# Antibody Fv variants against a GreA/GreB C-terminal domain protein

Target, a bacterial transcription elongation factor GreA/GreB C-terminal domain-containing protein: MNTENLLIKKTDFEKISHLVSQNNSDLAALLDEELQRASIVEDGELPVDVASMNSTISFVDLDAKKEQTVTLVYPHEASLEENKVSILAPIGAALIGLRVGQSIKWPLPNGKNRNLQVTAVNS

Starting Fv: VH: QVELVQSGAEVKKPGESLKISCKGSGYDFTDYLIGWVRQAPGKGLEWMGIIDPEDSAIRYSPSFQGQVTISADKSISTAYLQWSSLKASDTAMYYCATIDILVNALEYWGQGTLVTVSS VL: DIALTQPASVSGSPGQSITISCTGTSSDVGRIFLVSWYQQHPGKAPKLMIYDVSIRRSGVSNRFSGSKSGNTASLTISGLQAEDEADYYCSSFLFRKIAIVFGGGTKLTVL

Predicted starting complex, target first:
């Protein structure tokens, strides 16, 4: 996770804020905390390499050199088969606001971490 | 389409060894972790352990640490569960299932392998 | 450490709605509790129905819904049908503890 405040466009901020206010999950609470510290920009001012809602985000596992691509969506649009990940899933919450070149440590259920680096964002 | 096919049912005596298999097809085997789940007759589900087939890194449930060995051979897209010395209490259905590194759930399941250990 | 409690059985008539609860037993469960639900018919492998508390897997009827309030997750089945008769398991995966824990299972009977 980067150490900077979440950078988010206004329409995403408004929609995600509404969503988390109606959701009691632990991840929604954590995302709400991130939103409270967010840097909000007008939609046209969000840098093109920053992940936003409905972005298609490519990232590479730096150790295995495997690339994956997901689309960041709202919960009712999530689909494992279409690689659409919910903003309320751990990976979705981790990806919002990341920029090309940024990395996260992703914990695996076997106790190891993988280093995932964003390689492309297409909005 | 992801598919996990497990080896056939086994009937064993206490003290015998056993190795059962779980073969993946329809995907790159190293894209998913493999979990093993036990279900004793008439009982619920218990997770046993998880292996990453990419590097064979394993985490066992505390209840099963030292009781079984989990392994994988990515060259033939197969995960294994094995016992060096079976006990009657090992009688159960054993399932393998996939876990995507981005998803917190057991997504695709094998058909199960029934292991019966009787004296 | 983490235990998930489900009722042993639940029953309903065709067309009714029923709810199966899944309750954690520690404060850590309530804060980082991510829930999945599995359906298991007799002699069959479990099938993932709902993950991340409320997200239905593709192909699962919208009669199935998931929610969470505090330490309790719920699976609700509306418009109950005979084929819904099965065992239902909740599970939690705690990313900080890297552990999968199953509930004890609930037998749903359709009368």
């Amino acid at each position: 996770m980067n150490t900077e405040n979440l950078l988010i466009k206004k329409t995403d901020f408004e929609k995600i804020s509404h969503l988390v206010s109606q959701n009691n999950s632990d991840l929604a609470a954590l995302l709400d905390e991130e939103l409270q510290r967010a840097s909000i920009v007008e939609d046209g001012e969000l840098p093109v390499d920053v992940a936003s809602m409905n972005s298609t985000i490519s990232f590479v596992d730096l150790d295995a050199k495997k690339e994956q691509t997901v689309t960041l969506v709202y919960p009712h649009e999530a689909s494992l088969e279409e690689n659409k990940v919910s903003i309320l899933a751990p990976i979705g919450a981790a990806l919002i606001g990341l920029r090309v070149g940024q990395s996260i440590k992703w914990p695996l259920p076997n106790g190891k971490n993988r280093n995932l680096q964003v390689t492309a964002v297409n909005s | 389409q992801v598919e996990l096919v497990q080896s056939g049912a086994e009937v064993k005596k206490p003290g015998e060894s056993l190795k059962i298999s779980c073969k993946g097809s329809g995907y790159d085997f190293t894209d998913y972790l493999i979990g093993w789940v036990r279900q004793a007759p008439g009982k619920g589900l218990e997770w046993m352990g998880i292996i990453d087939p990419e590097d064979s890194a394993i985490r066992y449930s505390p209840s099963f640490q030292g009781q079984v060995t989990i392994s994988a051979d990515k060259s033939i897209s197969t995960a294994y569960l094995q016992w060096s010395s079976l006990k009657a209490s090992d009688t159960a259905m054993y399932y393998c299932a996939t876990i995507d590194i981005l998803v917190n759930a057991l997504e695709y399941w094998g058909q199960g392998t029934l292991v019966t250990v009787s004296s | 450490d983490i235990a998930l409690t489900q009722p042993a059985s639940v029953s309903g008539s065709p067309g009714q709605s029923i709810t199966i609860s899944c309750t954690g037993t520690s404060s850590d469960v309530g804060r980082i509790f991510l829930v999945s639900w599995y359906q298991q018919h007799p002699g069959k492998a479990p099938k993932l129905m709902i993950y991340d508390v409320s997200i239905r897997r593709s192909g699962v009827s919208n009669r199935f819904s998931g929610s969470k309030s505090g330490n309790t997750a719920s699976l609700t089945i509306s418009g109950l049908q005979a084929e819904d008769e099965a065992d239902y398991y909740c599970s939690s995966f705690l990313f900080r503890k890297i552990a999968i824990v199953f509930g004890g299972g609930t037998k749903l009977t359709v009368l």

The heavy chain sets acidic side chains against target Lys66, Lys112 and Arg114, while its CDR-H3 loop meets a hydrophobic surface that includes target Phe59, Ile91 and Leu108. Both chains touch target Leu80 and Pro109, and the light chain reaches target Asp26. Numbering is sequential along each chain, not by an antibody scheme.

The structures and binding effects here are a prediction model's plausible guesses, and none is measured. Each step makes one mutation in the parent sequence, meaning the best design so far.

## The light-chain loops

Light I98W replaces a CDR-L3 isoleucine that only grazes target Leu108 through Gly111. With it, the binder is predicted to grip the target about as well as the parent sequence, which stays unchanged. The tryptophan rests against target Pro107, and light Arg31 gains a salt bridge to target Asp26, apparently for little net benefit.

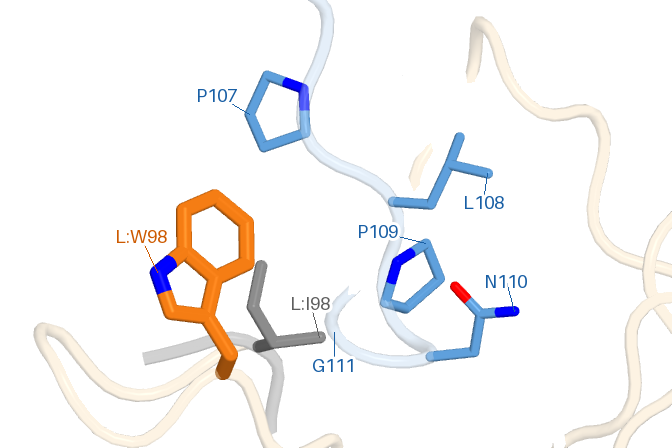
Light I98W, with the old side chain in gray, the new one in orange and target Pro107 through Gly111 in blue. Throughout, dashed lines are the polar contacts of just the one model drawn; only those that persist from model to model count as bonds in the text.

Light D52L changes a CDR-L2 aspartate lying against target Ala89. Carrying it, the binder is greatly impaired in predicted binding, and the mutation is dropped. The complex cannot be modelled reliably, so contacts offer no explanation, though the position may need a small or polar group.

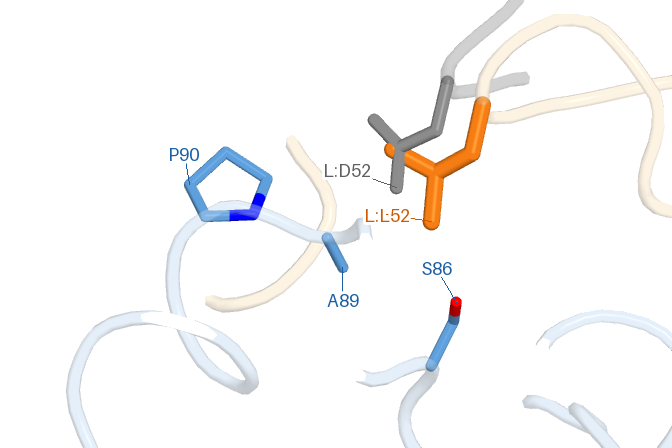
Light D52L beside target Ser86, Ala89 and Pro90.

Light F33D puts an acid in place of a CDR-L1 phenylalanine that brushes target Asp26. Computed binding comes out stronger, and the mutation joins the parent sequence. The aspartate contacts target Ser25 and hydrogen-bonds to the backbone of target Asp26, which also gains a salt bridge from light Arg31. These polar contacts presumably outweigh the repulsion between the two aspartates.

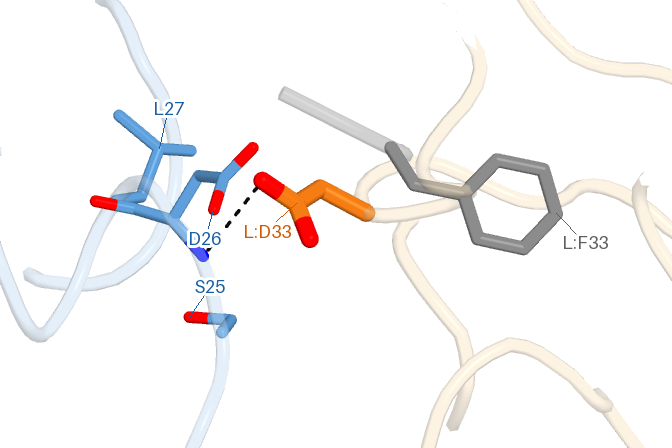
Light F33D beside target Ser25, Asp26 and Leu27.

## The hydrophobic center and target Leu80

Heavy I101L alters a CDR-H3 isoleucine that touches target Trp106 and Leu108 and hydrogen-bonds to the former through its backbone. The mutation is expected to weaken binding sharply and is not kept. Leucine touches both residues but lacks the hydrogen bond, and heavy Leu102 shifts from target Phe59 to Val85. The different branching may reseat the loop.

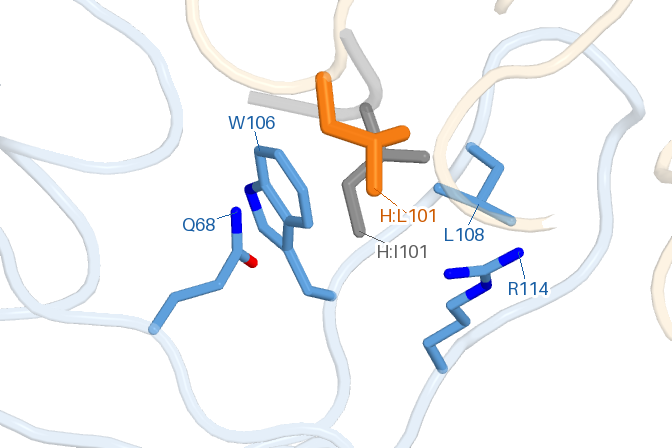
Heavy I101L among target Gln68, Trp106, Leu108 and Arg114.

Heavy L102H replaces the neighboring leucine, which nestles against target Phe59 and Ile91. With histidine, the modelled binder grips the target worse, so leucine stays. The ring keeps target Ile91 but trades Phe59 for Val70 and Val85, and heavy Glu107 approaches the like charge of target Glu81. A polar ring probably suits this greasy patch poorly.

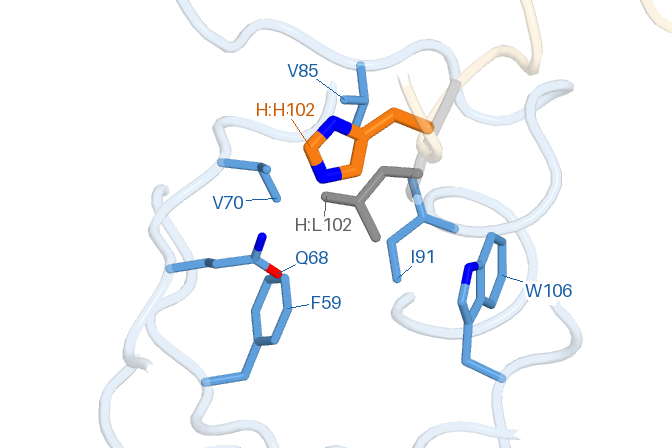
Heavy L102H among target Phe59, Val70, Val85 and Ile91.

Light Y51Q changes a framework tyrosine that leans on target Leu80 and hydrogen-bonds to its backbone. Carrying glutamine, the binder is severely impaired in predicted binding, and tyrosine is retained. Glutamine still touches that leucine but loses the hydrogen bond, while heavy-chain contacts with target Lys66, Pro109 and Asn110 give way to others. The rigid ring may help orient the whole Fv.

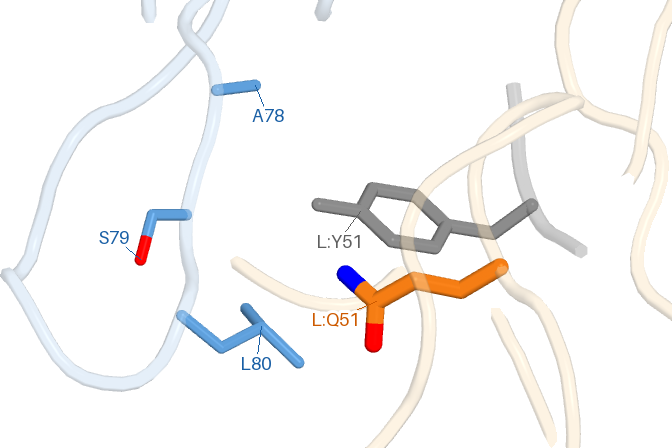
Light Y51Q beside target Ala78, Ser79 and Leu80.

## Target Lys66 and the Pro109 loop

Heavy T30D swaps out a CDR-H1 threonine that hydrogen-bonds to target Lys66. Computed binding comes out far weaker than for the parent sequence, which stands. The aspartate does not pair with the lysine and only skims target Arg114. With heavy Asp28 and Asp31 close by, another acid may simply crowd negative charge while costing a hydrogen bond.

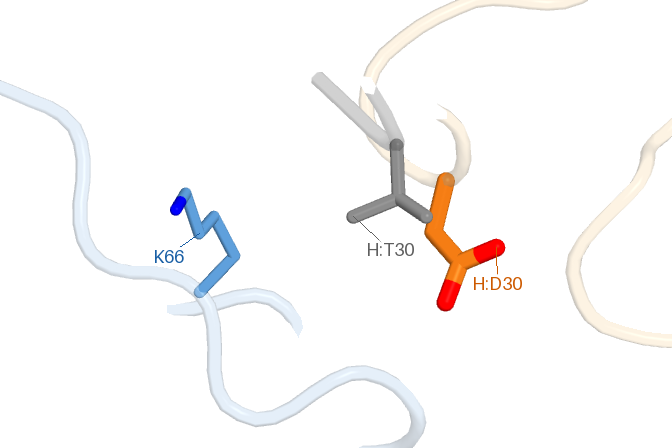
Heavy T30D near target Lys66.

Heavy N104W enlarges a CDR-H3 asparagine that hardly reaches target Pro90. This step is expected to improve binding greatly and is carried forward. The tryptophan spreads across target Pro90, Pro107, Leu108 and Pro109, heavy Ile99 also meets that last proline, and light Asp33 gains hydrogen bonds. Prolines stack well on aromatic faces, so the indole likely fills an underused hydrophobic space.

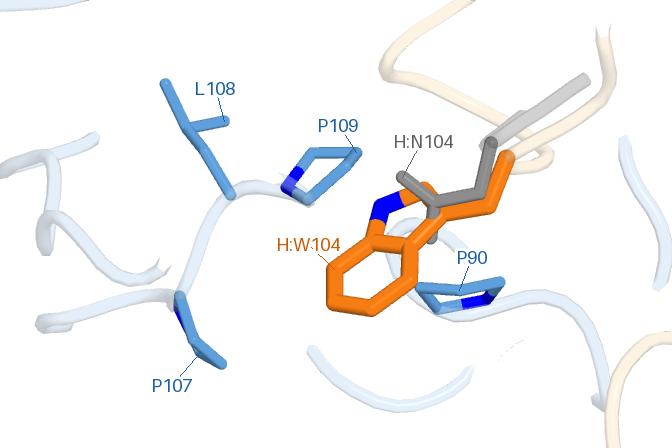
Heavy N104W among target Pro90, Pro107, Leu108 and Pro109.

Heavy R59W replaces a CDR-H2 arginine that lies along target Asn110. With it, the binder is predicted to grip far worse, so arginine remains. No dependable structure emerges to show why, although a rigid indole may not fit where a flexible chain does.

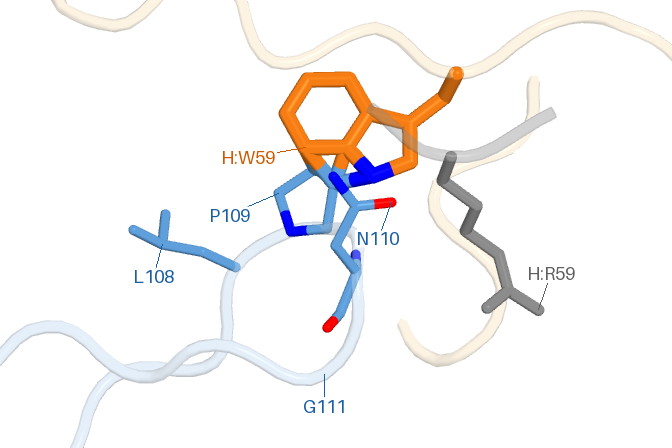
Heavy R59W beside target Leu108 through Gly111.

Heavy A57G trims a CDR-H2 alanine whose backbone hydrogen-bonds to target Asn110. Carrying glycine, the binder is essentially unchanged in modelled binding, and the parent sequence keeps alanine. The hydrogen bond survives, which suggests that the methyl group contributes little.

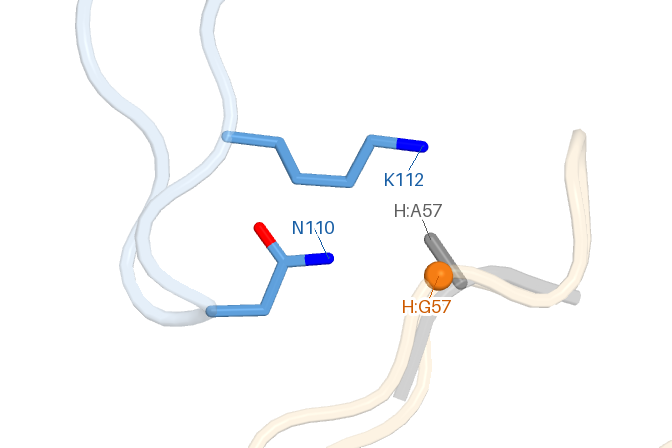
Heavy A57G near target Asn110 and Lys112.

Heavy W104Y puts a smaller aromatic in place of the tryptophan covering target Pro90 and Pro107 through Pro109. Predicted binding comes out weaker, and tryptophan stays. Tyrosine hydrogen-bonds to target Trp106 and the Pro107 backbone and still touches Pro109, but gives up the rest of the indole's packing. Broad nonpolar coverage seems to matter more here than hydrogen bonds.

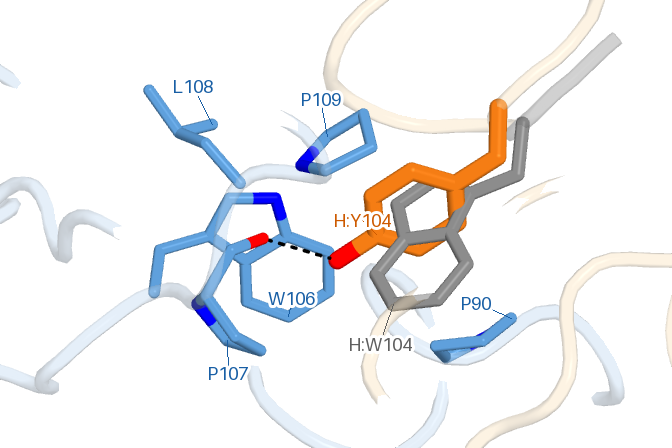
Heavy W104Y among target Pro90 and Trp106 through Pro109.

## CDR-H3 and the CDR-L1 edge

Heavy A105V adds bulk to a CDR-H3 alanine with no consistent target contact. It is expected to leave binding about as is and is not adopted. Valine only grazes target Leu80, probably too lightly to matter, and a few contacts gained nearby bring no clear advantage.

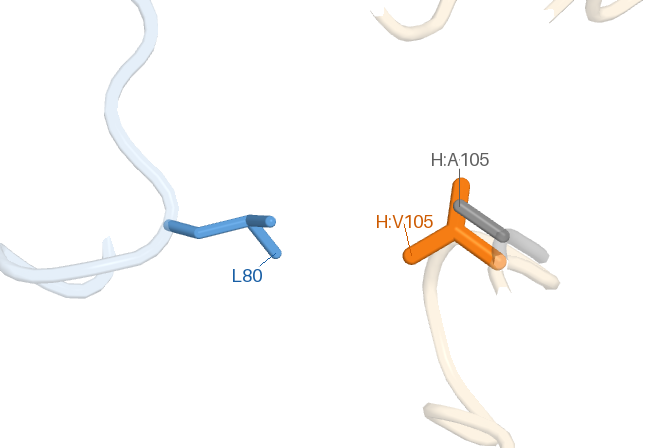
Heavy A105V near target Leu80.

Light I32Y changes a CDR-L1 isoleucine in faint contact with target Asn24 and Ser25. With tyrosine, the modelled binder grips worse, and the mutation is set aside. The ring finds no lasting partner on the target. So small a change in contacts does not explain the loss, which might reflect the loop's own shape.

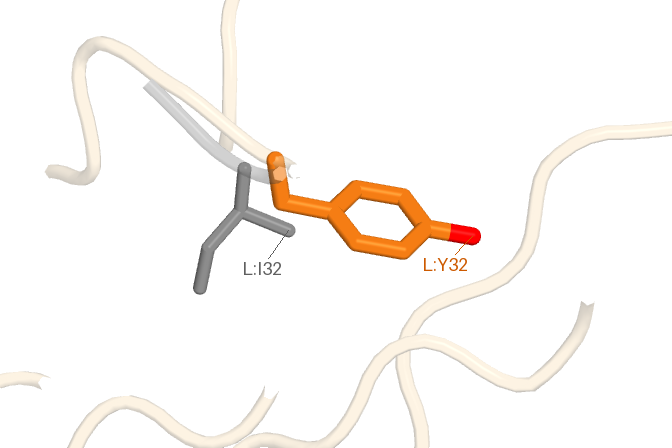
Light I32Y, with no target residue close enough to be drawn.

Heavy I101K introduces a charge at an isoleucine that now rests on target Leu108. Carrying lysine, the binder is improved in predicted binding and becomes the parent sequence. Lysine keeps that contact, while heavy Leu102 gains a backbone-to-backbone hydrogen bond with target Ile91 and heavy Asp55 a salt bridge to target Arg114. Given leucine's result in an earlier parent sequence, an unbranched chain may let the loop settle better. The lysine itself forms no salt bridge with the target.

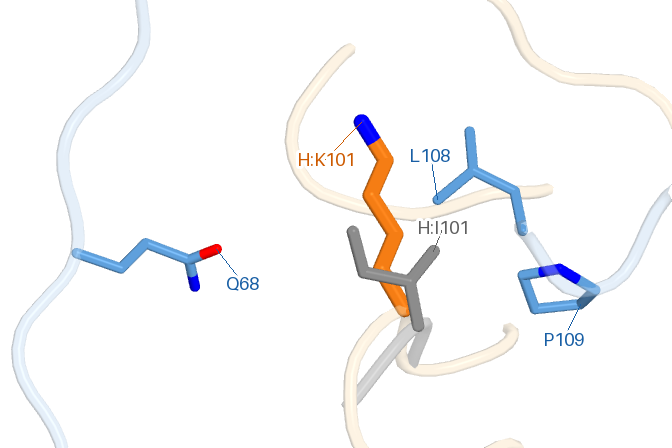
Heavy I101K beside target Gln68, Leu108 and Pro109.

Heavy E107M removes the charge of a CDR-H3 glutamate at the fringe of target Leu80. Computed binding comes out about equal to the parent sequence, so glutamate remains. Methionine and heavy Asp100 both settle against that leucine, but light Tyr51 loses its packing there, and the changes may cancel.

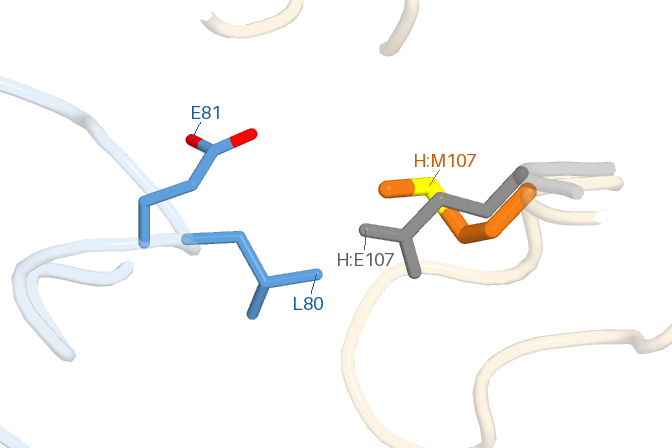
Heavy E107M near target Leu80 and Glu81.

Heavy I99G deletes a CDR-H3 side chain that presses on target Pro109. It is expected to weaken binding greatly and is not carried forward. Glycine makes no regular target contact, and although some contacts appear elsewhere, heavy Asp52 loses its salt bridge to target Arg114. Lost packing and a looser loop are both plausible causes.

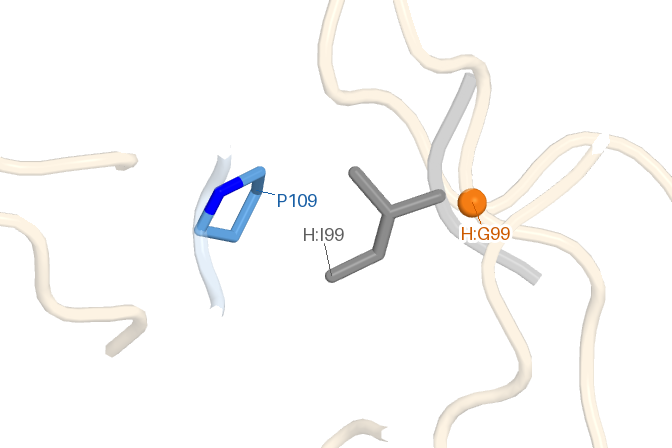
Heavy I99G beside target Pro109.

## The whole interface

The best design in the series carries light F33D, heavy N104W and heavy I101K. It is predicted to bind far better than the starting Fv, and its interface is modelled with confidence.

Its sequence: VH: QVELVQSGAEVKKPGESLKISCKGSGYDFTDYLIGWVRQAPGKGLEWMGIIDPEDSAIRYSPSFQGQVTISADKSISTAYLQWSSLKASDTAMYYCATIDKLVWALEYWGQGTLVTVSS VL: DIALTQPASVSGSPGQSITISCTGTSSDVGRIDLVSWYQQHPGKAPKLMIYDVSIRRSGVSNRFSGSKSGNTASLTISGLQAEDEADYYCSSFLFRKIAIVFGGGTKLTVL

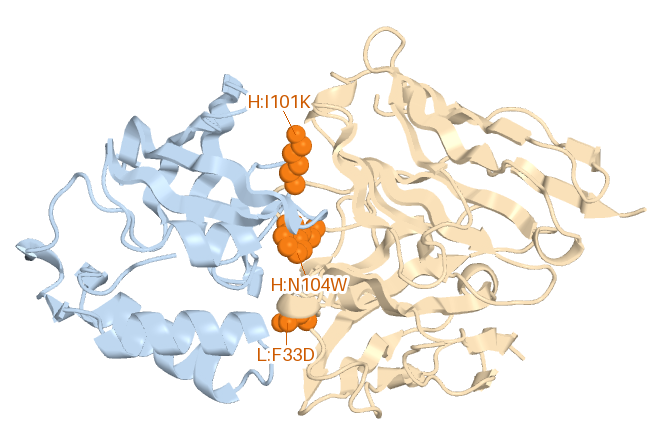
The final complex, with the target in pale blue, the binder in pale orange and the side chains that differ from the start as orange spheres.

The predictions favor a hydrophobic CDR-H3 center: tryptophan at heavy 104 over the target's prolines, isoleucine at heavy 99 against target Pro109, and leucine at heavy 102 by target Phe59 and Ile91. At heavy 101, flexible lysine does best of the residues tried.

Around that center they favor well-placed polar groups. Heavy Thr30 and nearby acids hold target Lys66, heavy Asp52 and Asp55 meet the target's Lys112 and Arg114 patch, and light Asp33 hydrogen-bonds along target Ser25 through Leu27. Light Tyr51 on target Leu80 is worth keeping, as are light Asp52 and heavy Arg59. Heavy 57, 105 and 107 and light 98 each tolerate the one substitution tried.

In the heavy chain, the predictions argue against another acid at 30, glycine at 99, leucine at 101, a polar ring at 102 and a smaller side chain at 104. They also disfavor glutamine at light 51, and added hydrophobic bulk at light 32, light 52 or heavy 59.